An isoleucine near the start of a helix stands out from the binding site on the target, a carrier domain-containing protein from Alphaproteobacteria. The binder is a nanobody (VHH). All structures here are modeled, so every effect on binding is a prediction rather than a measurement.

Target sequence: MKEIVKRSIEELNELLPMQKKLSIEEKTPLVGEKSSLESIDLVNLFVCLEKNLKEKKNHTLTFDEILQNIEHLKTVGSLELFLTKKFENEKK

Starting binder: QVQLQESGGGLVQAGGSLRLSCVASGRTLSDIAIVWFRQAPGKERKFVAAIEGSRILYAESVKGRFTISRDNAKNTVHLQMNSLKPEDTAVYYCHSVDHGFGDQYWGKGTQVTVSS

Predicted complex (target, then binder):
Amino acid sequence: MKEIVKRSIEELNELLPMQKKLSIEEKTPLVGEKSSLESIDLVNLFVCLEKNLKEKKNHTLTFDEILQNIEHLKTVGSLELFLTKKFENEKK
Amino acid sequence: QVQLQESGGGLVQAGGSLRLSCVASGRTLSDIAIVWFRQAPGKERKFVAAIEGSRILYAESVKGRFTISRDNAKNTVHLQMNSLKPEDTAVYYCHSVDHGFGDQYWGKGTQVTVSS
């Protein structure tokens, strides 16, 4: 899952000003008070994730699933873990 | 507490137009992101468009046909839907999100039906 998350963040960064671009580190905040992202940037990241998971892995991730688990997506590392566990159980 | 009320849905022929409205109460729209989702029968909810401040995002399937806008004086977000297709048939939901996804609220939805 690290490659999917990395590509999605790179795609988001292309739309961000230089000073707002995210580093791709496990502790980088995404969701919550410590994050510098606007909510619309997070929506864009989730759109990129949905696209890349479908195109690269033929995995389906929906916005309902993201929103139901938002408390588990506070950092890049926790996002990677969430995706790994989700699709490990689906085994396709 | 934020309350969201959608309106403007209805029945329209393919190629037609509808304008949806999402009126917020309990919070000023300039402080939050508003996201439109839609859900066709038997399918999961899909992203349509989002607005926060002056920033706008569209799903690829609606780019060039739908326009999202905000009227701060009326605390309302609009979704102008042009060149409607039968596949646009769905319940359209307005969703609000605070910074960092701290608080989330859903409207009750408004039905849009596009006949061929």

Numbering runs sequentially along each chain and follows no antibody scheme. The isoleucine, target Ile40, meets the binder's CDR2 loop, while CDR3 and the framework cover a neighboring nonpolar surface that includes target Val43, Phe63 and Leu67. Each variant swaps binder residues in the running best, initially the starting design, and its swaps carry forward only if it comes out ahead.

## Variant 1

Asp98→Gln and Gly100→Leu replace CDR3 residues whose backbones hydrogen-bond to target Ser39 and Gly32, respectively. The pair is predicted to impair binding. Both bonds disappear, Leu100 finds no stable partner, and binder Phe101 leaves target Ser39. The loop may accommodate these side chains poorly.

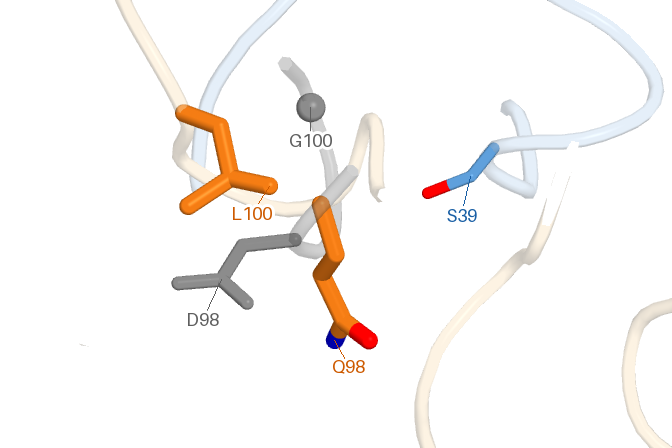
Gly100→Leu and Asp98→Gln near target Ser39, with the old binder overlaid on the new pose, old side chains gray, new ones orange and target residues blue. The close-ups each come from a single predicted structure, whose polar contacts are dashed; the discussion ignores those that don't recur across predictions.

## Variant 2

In CDR1, Thr28→Ser alters a residue with no lasting target contact, and Ala33→Ile enlarges one that grazes target Ser39. The swaps are predicted to be neutral. Ser28 stays clear, while Ile33 rests against target Ser39 and Ile40. That gain may be offset in CDR3, where Asp98 loses its hydrogen bond and Phe101 leaves target Phe46.

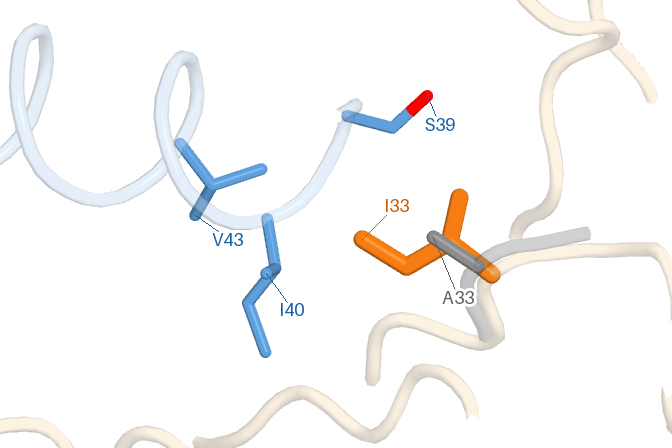
Ala33→Ile beside target Ser39, Ile40 and Val43.

## Variant 3

Leu57→Glu puts a charge where CDR2 covers target Ile40, Val43 and Asn44, and Asp98→Pro alters the backbone that bonds to target Ser39. The variant comes out behind in the prediction. Glu57 hydrogen-bonds to Asn44 but gives up Val43, and the Ser39 bond passes to binder Val97. Poorer nonpolar coverage or a stiffer CDR3 could be responsible.

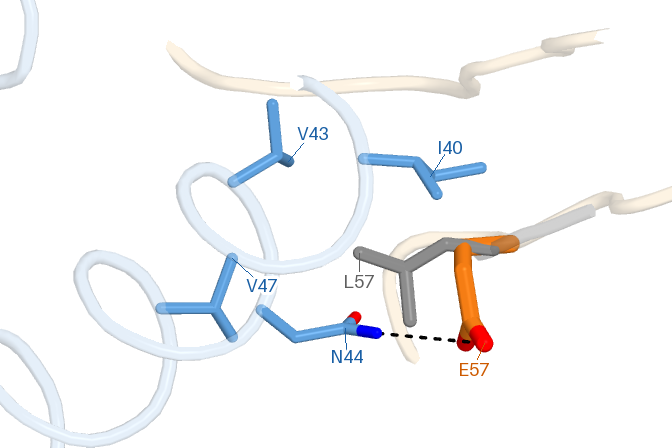
Leu57→Glu against target Ile40, Val43, Asn44 and Val47.

## Variant 4

Val35→Tyr, His95→Arg and His99→Tyr come together. Val35 grazes target Val43, His95 lies against target Leu67, and His99 skims target Glu38 and Ser39. The set is predicted to be strongly deleterious. No reliable pose emerges, so new contacts cannot be read, though bulk and charge beside a nonpolar surface are plausible causes.

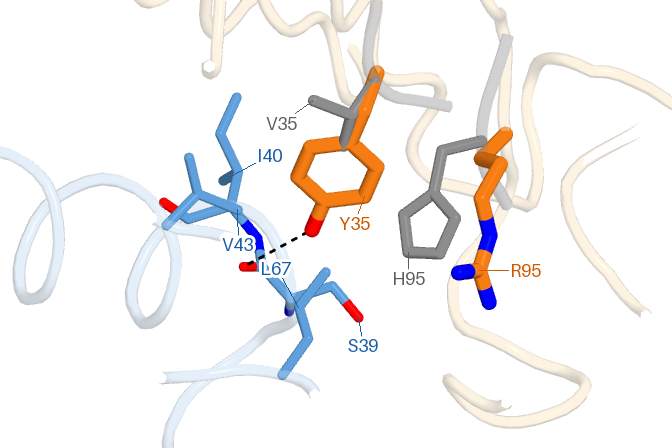
Val35→Tyr and His95→Arg with target Ser39, Ile40, Val43 and Leu67.

## Variant 5

Glu52→Val replaces a CDR2 residue that rests on target Ser39 and Ile40 and hydrogen-bonds to their backbone. Leu57→Val shortens the side chain over target Ile40, Val43 and Asn44, and Gly100→Ser alters the partner of target Gly32. Together they are predicted to diminish binding sharply. The binder cannot be placed with confidence. Valine cannot make the glutamate's side-chain hydrogen bonds, which may contribute.

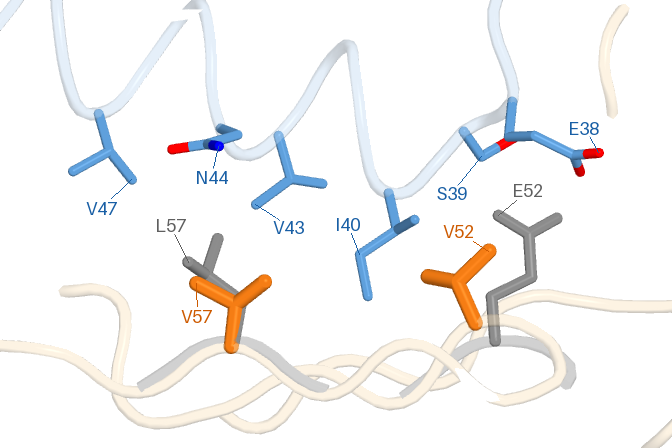
Glu52→Val and Leu57→Val, overlaid on the earlier pose, near target Ser39, Ile40, Val43 and Asn44.

## Variant 6

Glu52→Thr shortens the same hydrogen-bonding residue, and Ile56→Tyr enlarges one that brushes target Ile40. This variant is far inferior by the score, and its pose is also unreliable. Threonine may be too short to reach the target backbone, although the tyrosine could share the blame.

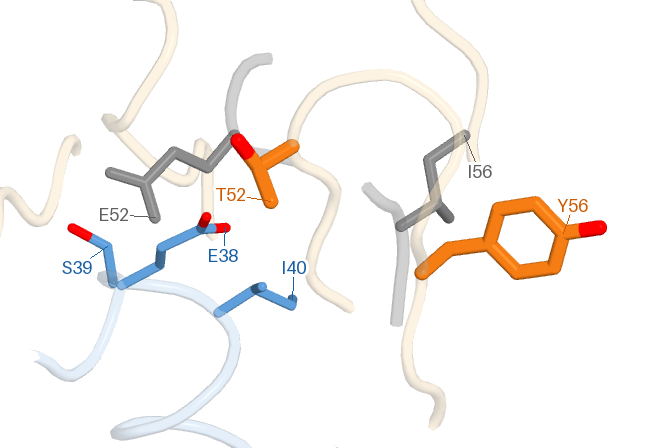
Glu52→Thr and Ile56→Tyr near target Glu38, Ser39 and Ile40.

## Variant 7

Leu57→Phe enlarges the residue over target Ile40, Val43 and Asn44. Phe101→Ser removes a CDR3 ring seated among target Ser39, Leu42, Val43, Phe46, Leu67 and Ile70. The combination is predicted to be deleterious. Phe57 shifts to target Asn44 and Val47, and Ser101 holds no stable contact. Backbone hydrogen bonds move from binder Asp98 and Gly100 to Val97 and His99, which apparently cannot repay the lost nonpolar packing.

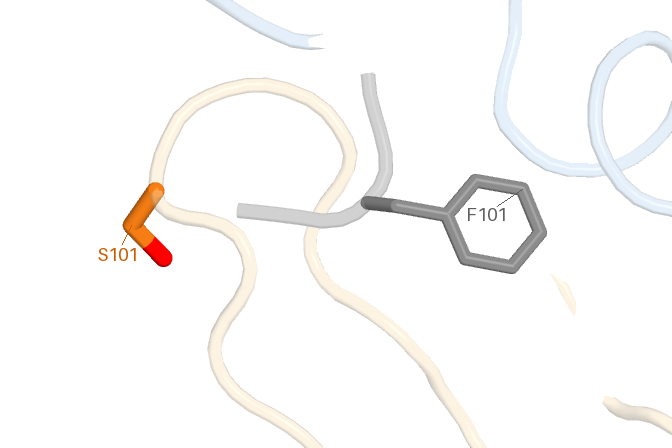
Phe101→Ser, with the old binder overlaid on the new pose and no target residue near enough to draw.

## Variant 8

Asp98→Ser and Gly100→Asn put small polar side chains on the residues bonded to target Ser39 and Gly32. Predicted binding is essentially unchanged. Ser98 keeps its backbone bond, and Asn100 lies against target Val31 and Gly32 while hydrogen-bonding to Gly32, Leu37 and Ser39. These bonds may merely replace ones otherwise made with water.

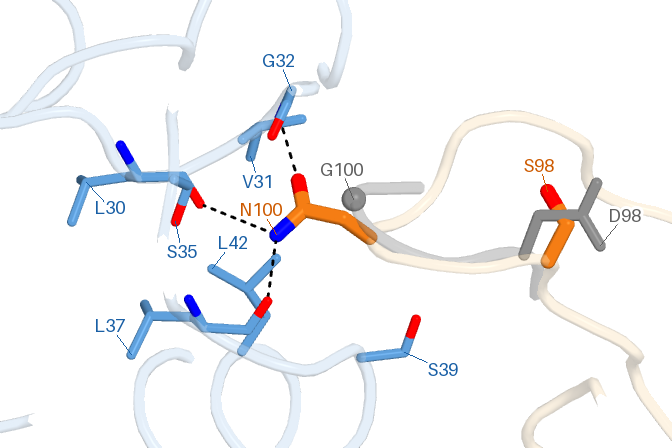
Gly100→Asn and Asp98→Ser near target Val31, Gly32, Leu37 and Ser39.

## Variant 9

Ala33→Leu extends the residue that grazes target Ser39, and His95→Tyr changes the ring against target Leu67. The pair is predicted to improve binding, and this variant becomes the running best. Leu33 reaches target Ser39, Ile40 and Val43, Tyr95 stays on Leu67, and binder Gln104 gains a hydrogen bond to the Leu67 backbone. These gains seem to outweigh the lost backbone bonds of binder Asp98 and Gly100 and the departure of Phe101 from target Phe46. Neither swap can be credited alone.

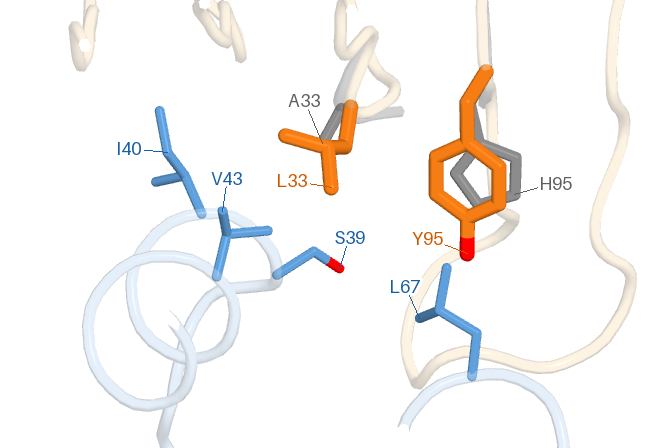
Ala33→Leu and His95→Tyr with target Ser39, Ile40, Val43 and Leu67.

## Variant 10

Leu33→Tyr places a ring where leucine meets target Ser39, Ile40 and Val43. Phe101→Gly removes the side chain now touching target Ser39, Leu42, Leu67 and Ile70. The variant falls far behind in the prediction and has no dependable pose. Glycine probably leaves a nonpolar gap and loosens CDR3, while tyrosine may crowd the target helix.

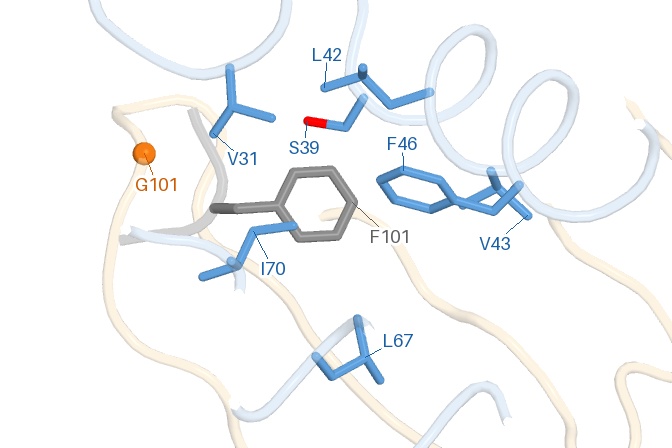
Phe101→Gly, overlaid on the earlier pose, among target Ser39, Leu42, Phe46, Leu67 and Ile70.

## Variant 11

Leu33→Val and Phe101→Tyr change the same two contact points more conservatively. By the score, the result is inferior. Val33 keeps target Ser39 and Ile40 but misses Val43, and Tyr101 trades target Leu67 for Val31. Valine's shorter reach may be costly, as may a hydroxyl in a largely nonpolar hollow.

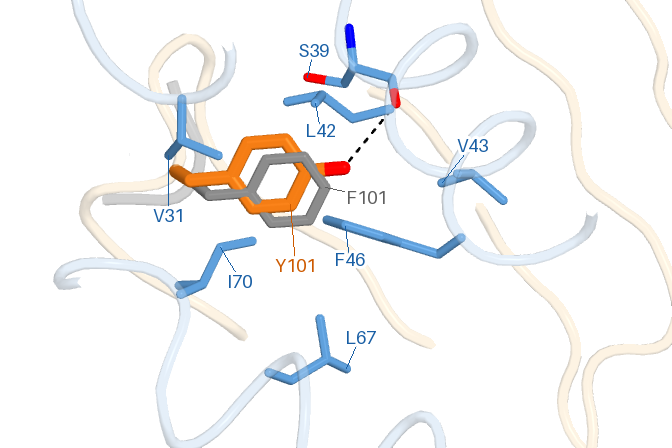
Phe101→Tyr among target Val31, Ser39, Leu42, Leu67 and Ile70.

## Variant 12

Leu33→Ile reshapes the contact around target Ile40, while Tyr95→Asn and Phe101→Val remove rings that both touch target Leu67. The swaps are predicted to diminish binding. Ile33 misses target Val43, Asn95 only grazes Leu67, and Val101 has no lasting partner. Binder His99 gains hydrogen bonds to target Leu37 and Ser39, seemingly too little to replace the lost packing.

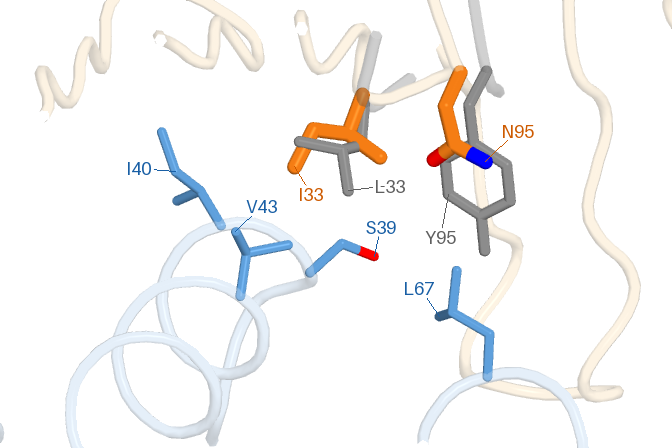
Leu33→Ile and Tyr95→Asn with target Ser39, Ile40, Val43 and Leu67.

## Variant 13

Ile34→Thr, Ile56→Thr and His99→Lys affect the margins of the interface. Ile34 has no stable target contact, Ile56 brushes target Ile40, and His99 skims target Leu37, Glu38 and Ser39. The trio is predicted to boost binding and is carried into the running best. Thr34 remains out of contact, Thr56 still brushes Ile40, and Lys99 just reaches Ser39. These contacts do not explain the gain. Altered loop shape or a distant attraction between the lysine and target Glu38 might contribute.

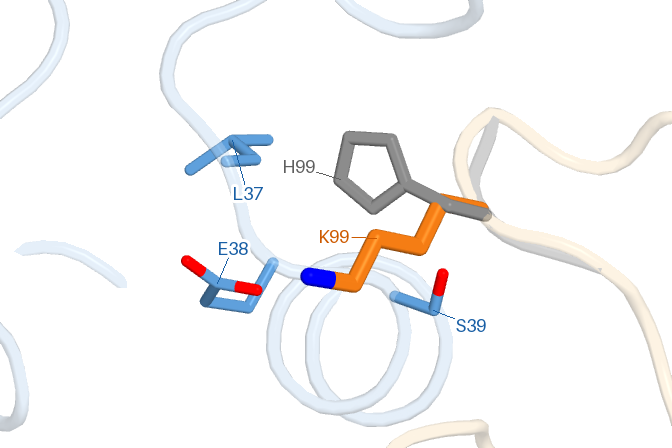
His99→Lys near target Leu37, Glu38 and Ser39.

## Variant 14

Leu33→Phe, Arg55→Gln and Leu57→Ala all replace residues that touch target Ile40. Leu33 now also meets target Ser39, Arg55 forms a salt bridge with target Asp41, and Leu57 covers target Val43 and Asn44. The set is predicted to impair binding severely. Phe33 reaches Val43, but Gln55 loses the salt bridge, Ala57 scarcely meets the helix, and binder Gln104 loses its hydrogen bond. The losses probably outweigh anything the ring adds.

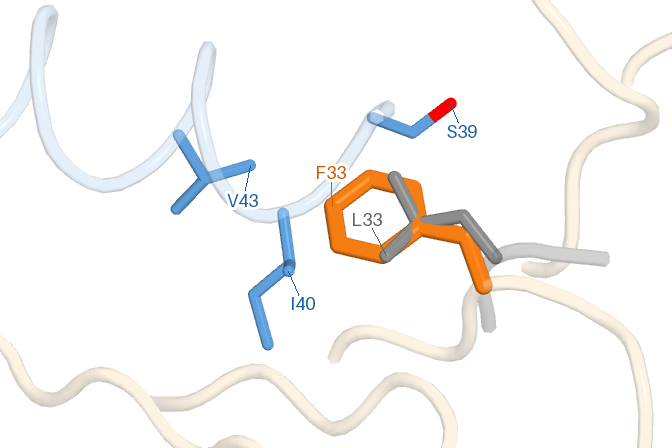
Leu33→Phe against target Ser39, Ile40 and Val43.

## Variant 15

Tyr95→Ile replaces the ring on target Leu67, and Lys99→Tyr changes a residue that just reaches target Ser39. The prediction puts this variant far behind. Ile95 holds no stable contact, while Tyr99 hydrogen-bonds to the backbone of target Gly32 and binder Arg55 gains a salt bridge with target Glu38. Losing the ring, the lysine's charge or both seems to matter more than these additions.

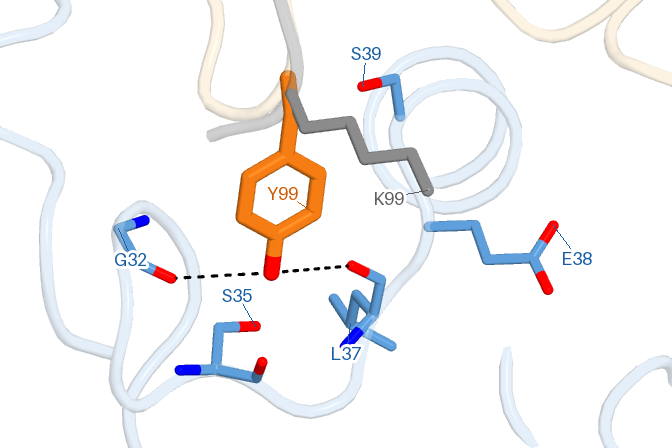
Lys99→Tyr near target Gly32, Leu37, Glu38 and Ser39.

## Variant 16

Glu52→Phe removes a carboxylate that bonds to the backbone of target Ser39 and Ile40 but sits near the like charge of target Glu38. Gly100→Asn alters a residue now only skimming target Val31, Gly32 and Ser39. The pair is predicted to be deleterious. Phe52 lies against Glu38 and Ile40, Asn100 meets Gly32, and binder Arg55 pairs with Glu38. The lost hydrogen bonds are probably worth more than the relief from repulsion.

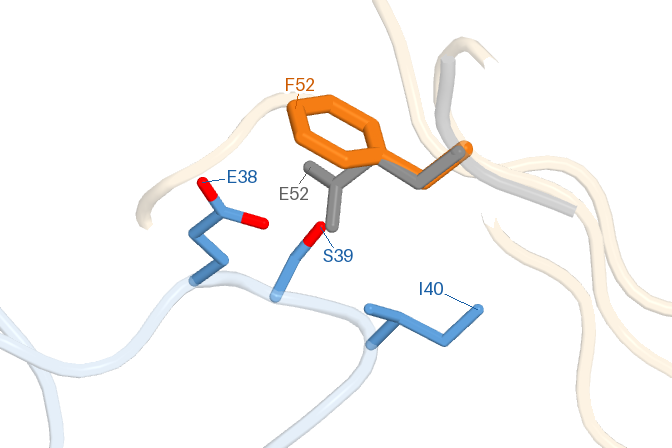
Glu52→Phe beside target Glu38, Ser39 and Ile40.

## Variant 17

Leu33→Asn makes the residue on target Ser39 and Ile40 polar, and Tyr95→Trp enlarges the ring on target Leu67. The variant is markedly inferior by the score. Both positions keep their partners, and Asn33 adds a bond to the Ser39 backbone, but binder Glu52 no longer rests on Ser39 and Gln104 loses its hydrogen bond. An amide may cover Ile40 poorly, and tryptophan may displace its neighbors.

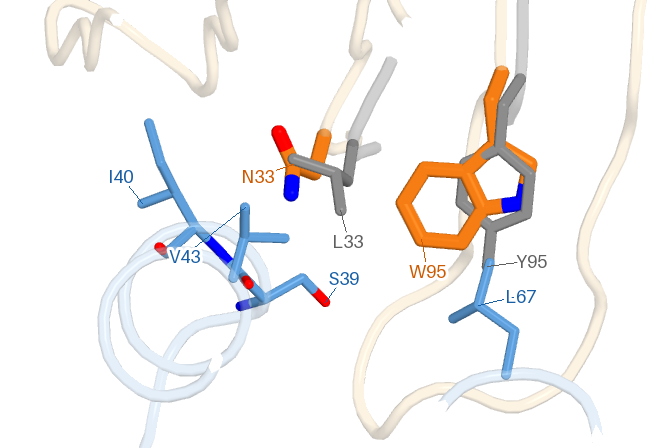
Leu33→Asn and Tyr95→Trp with target Ser39, Ile40, Val43 and Leu67.

## Variant 18

Leu33→Ile and Leu57→Ala change the leucines flanking target Ile40, and Lys99→Arg keeps a positive charge near target Ser39. The swaps are predicted to diminish binding greatly. Ile33 and Arg99 retain their predecessors' contacts, whereas Ala57 gives up target Val43 and Asn44, and binder Gln104 loses its hydrogen bond. The shortened side chain at position 57 is a likely cause, though it is never tested alone.

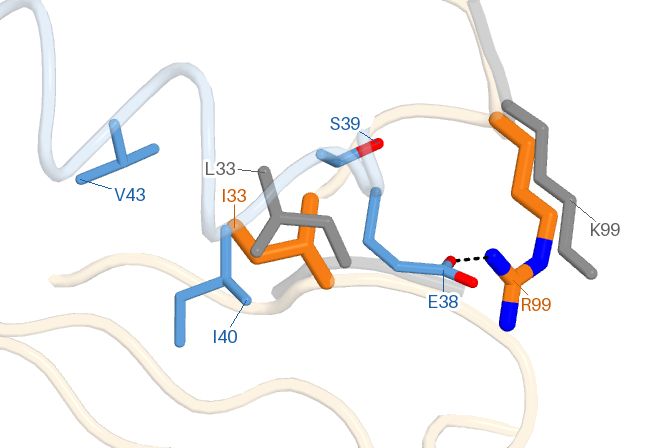
Leu33→Ile and Lys99→Arg near target Glu38, Ser39, Ile40 and Val43.

## Final design and target preferences

The best design overall is variant 13, which carries Ala33→Leu, Ile34→Thr, Ile56→Thr, His95→Tyr and His99→Lys. It comes out far ahead of the starting design in the prediction, with moderate confidence in its modeled interface.

Final binder: QVQLQESGGGLVQAGGSLRLSCVASGRTLSDILTVWFRQAPGKERKFVAAIEGSRTLYAESVKGRFTISRDNAKNTVHLQMNSLKPEDTAVYYCYSVDKGFGDQYWGKGTQVTVSS

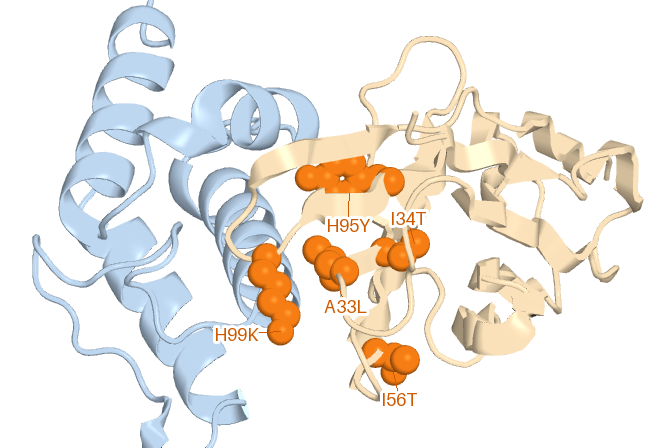
The final complex, with the target pale blue, the binder pale orange and side chains that differ from the start as orange spheres.

The predictions favor a binder that encloses target Ile40 with leucines at positions 33 and 57, bonds to the backbone of target Ser39 and Ile40 through Glu52, and pairs Arg55 with target Asp41. On the adjoining nonpolar surface they favor aromatic rings, with Phe101 among target Leu42, Leu67 and Ile70, and Tyr95 against Leu67, whose backbone bonds to binder Gln104. Threonines at positions 34 and 56 and lysine at 99 are favored as a group, for unclear reasons.

Framework residues, never swapped here, complete the modeled interface. Binder Phe37, Phe47 and Trp106 together cover target Val43, Val47, Phe63 and Leu67, and binder Arg45 pairs with target Asp64.

The predictions disfavor variants that replace Glu52, Leu57 or Phe101, or that exchange Leu33 or Tyr95 for smaller, larger or more polar side chains. Extra hydrogen bonds from the CDR3 tip do not appear to compensate for lost packing. Because every variant combines swaps, each of these single-position preferences remains an inference.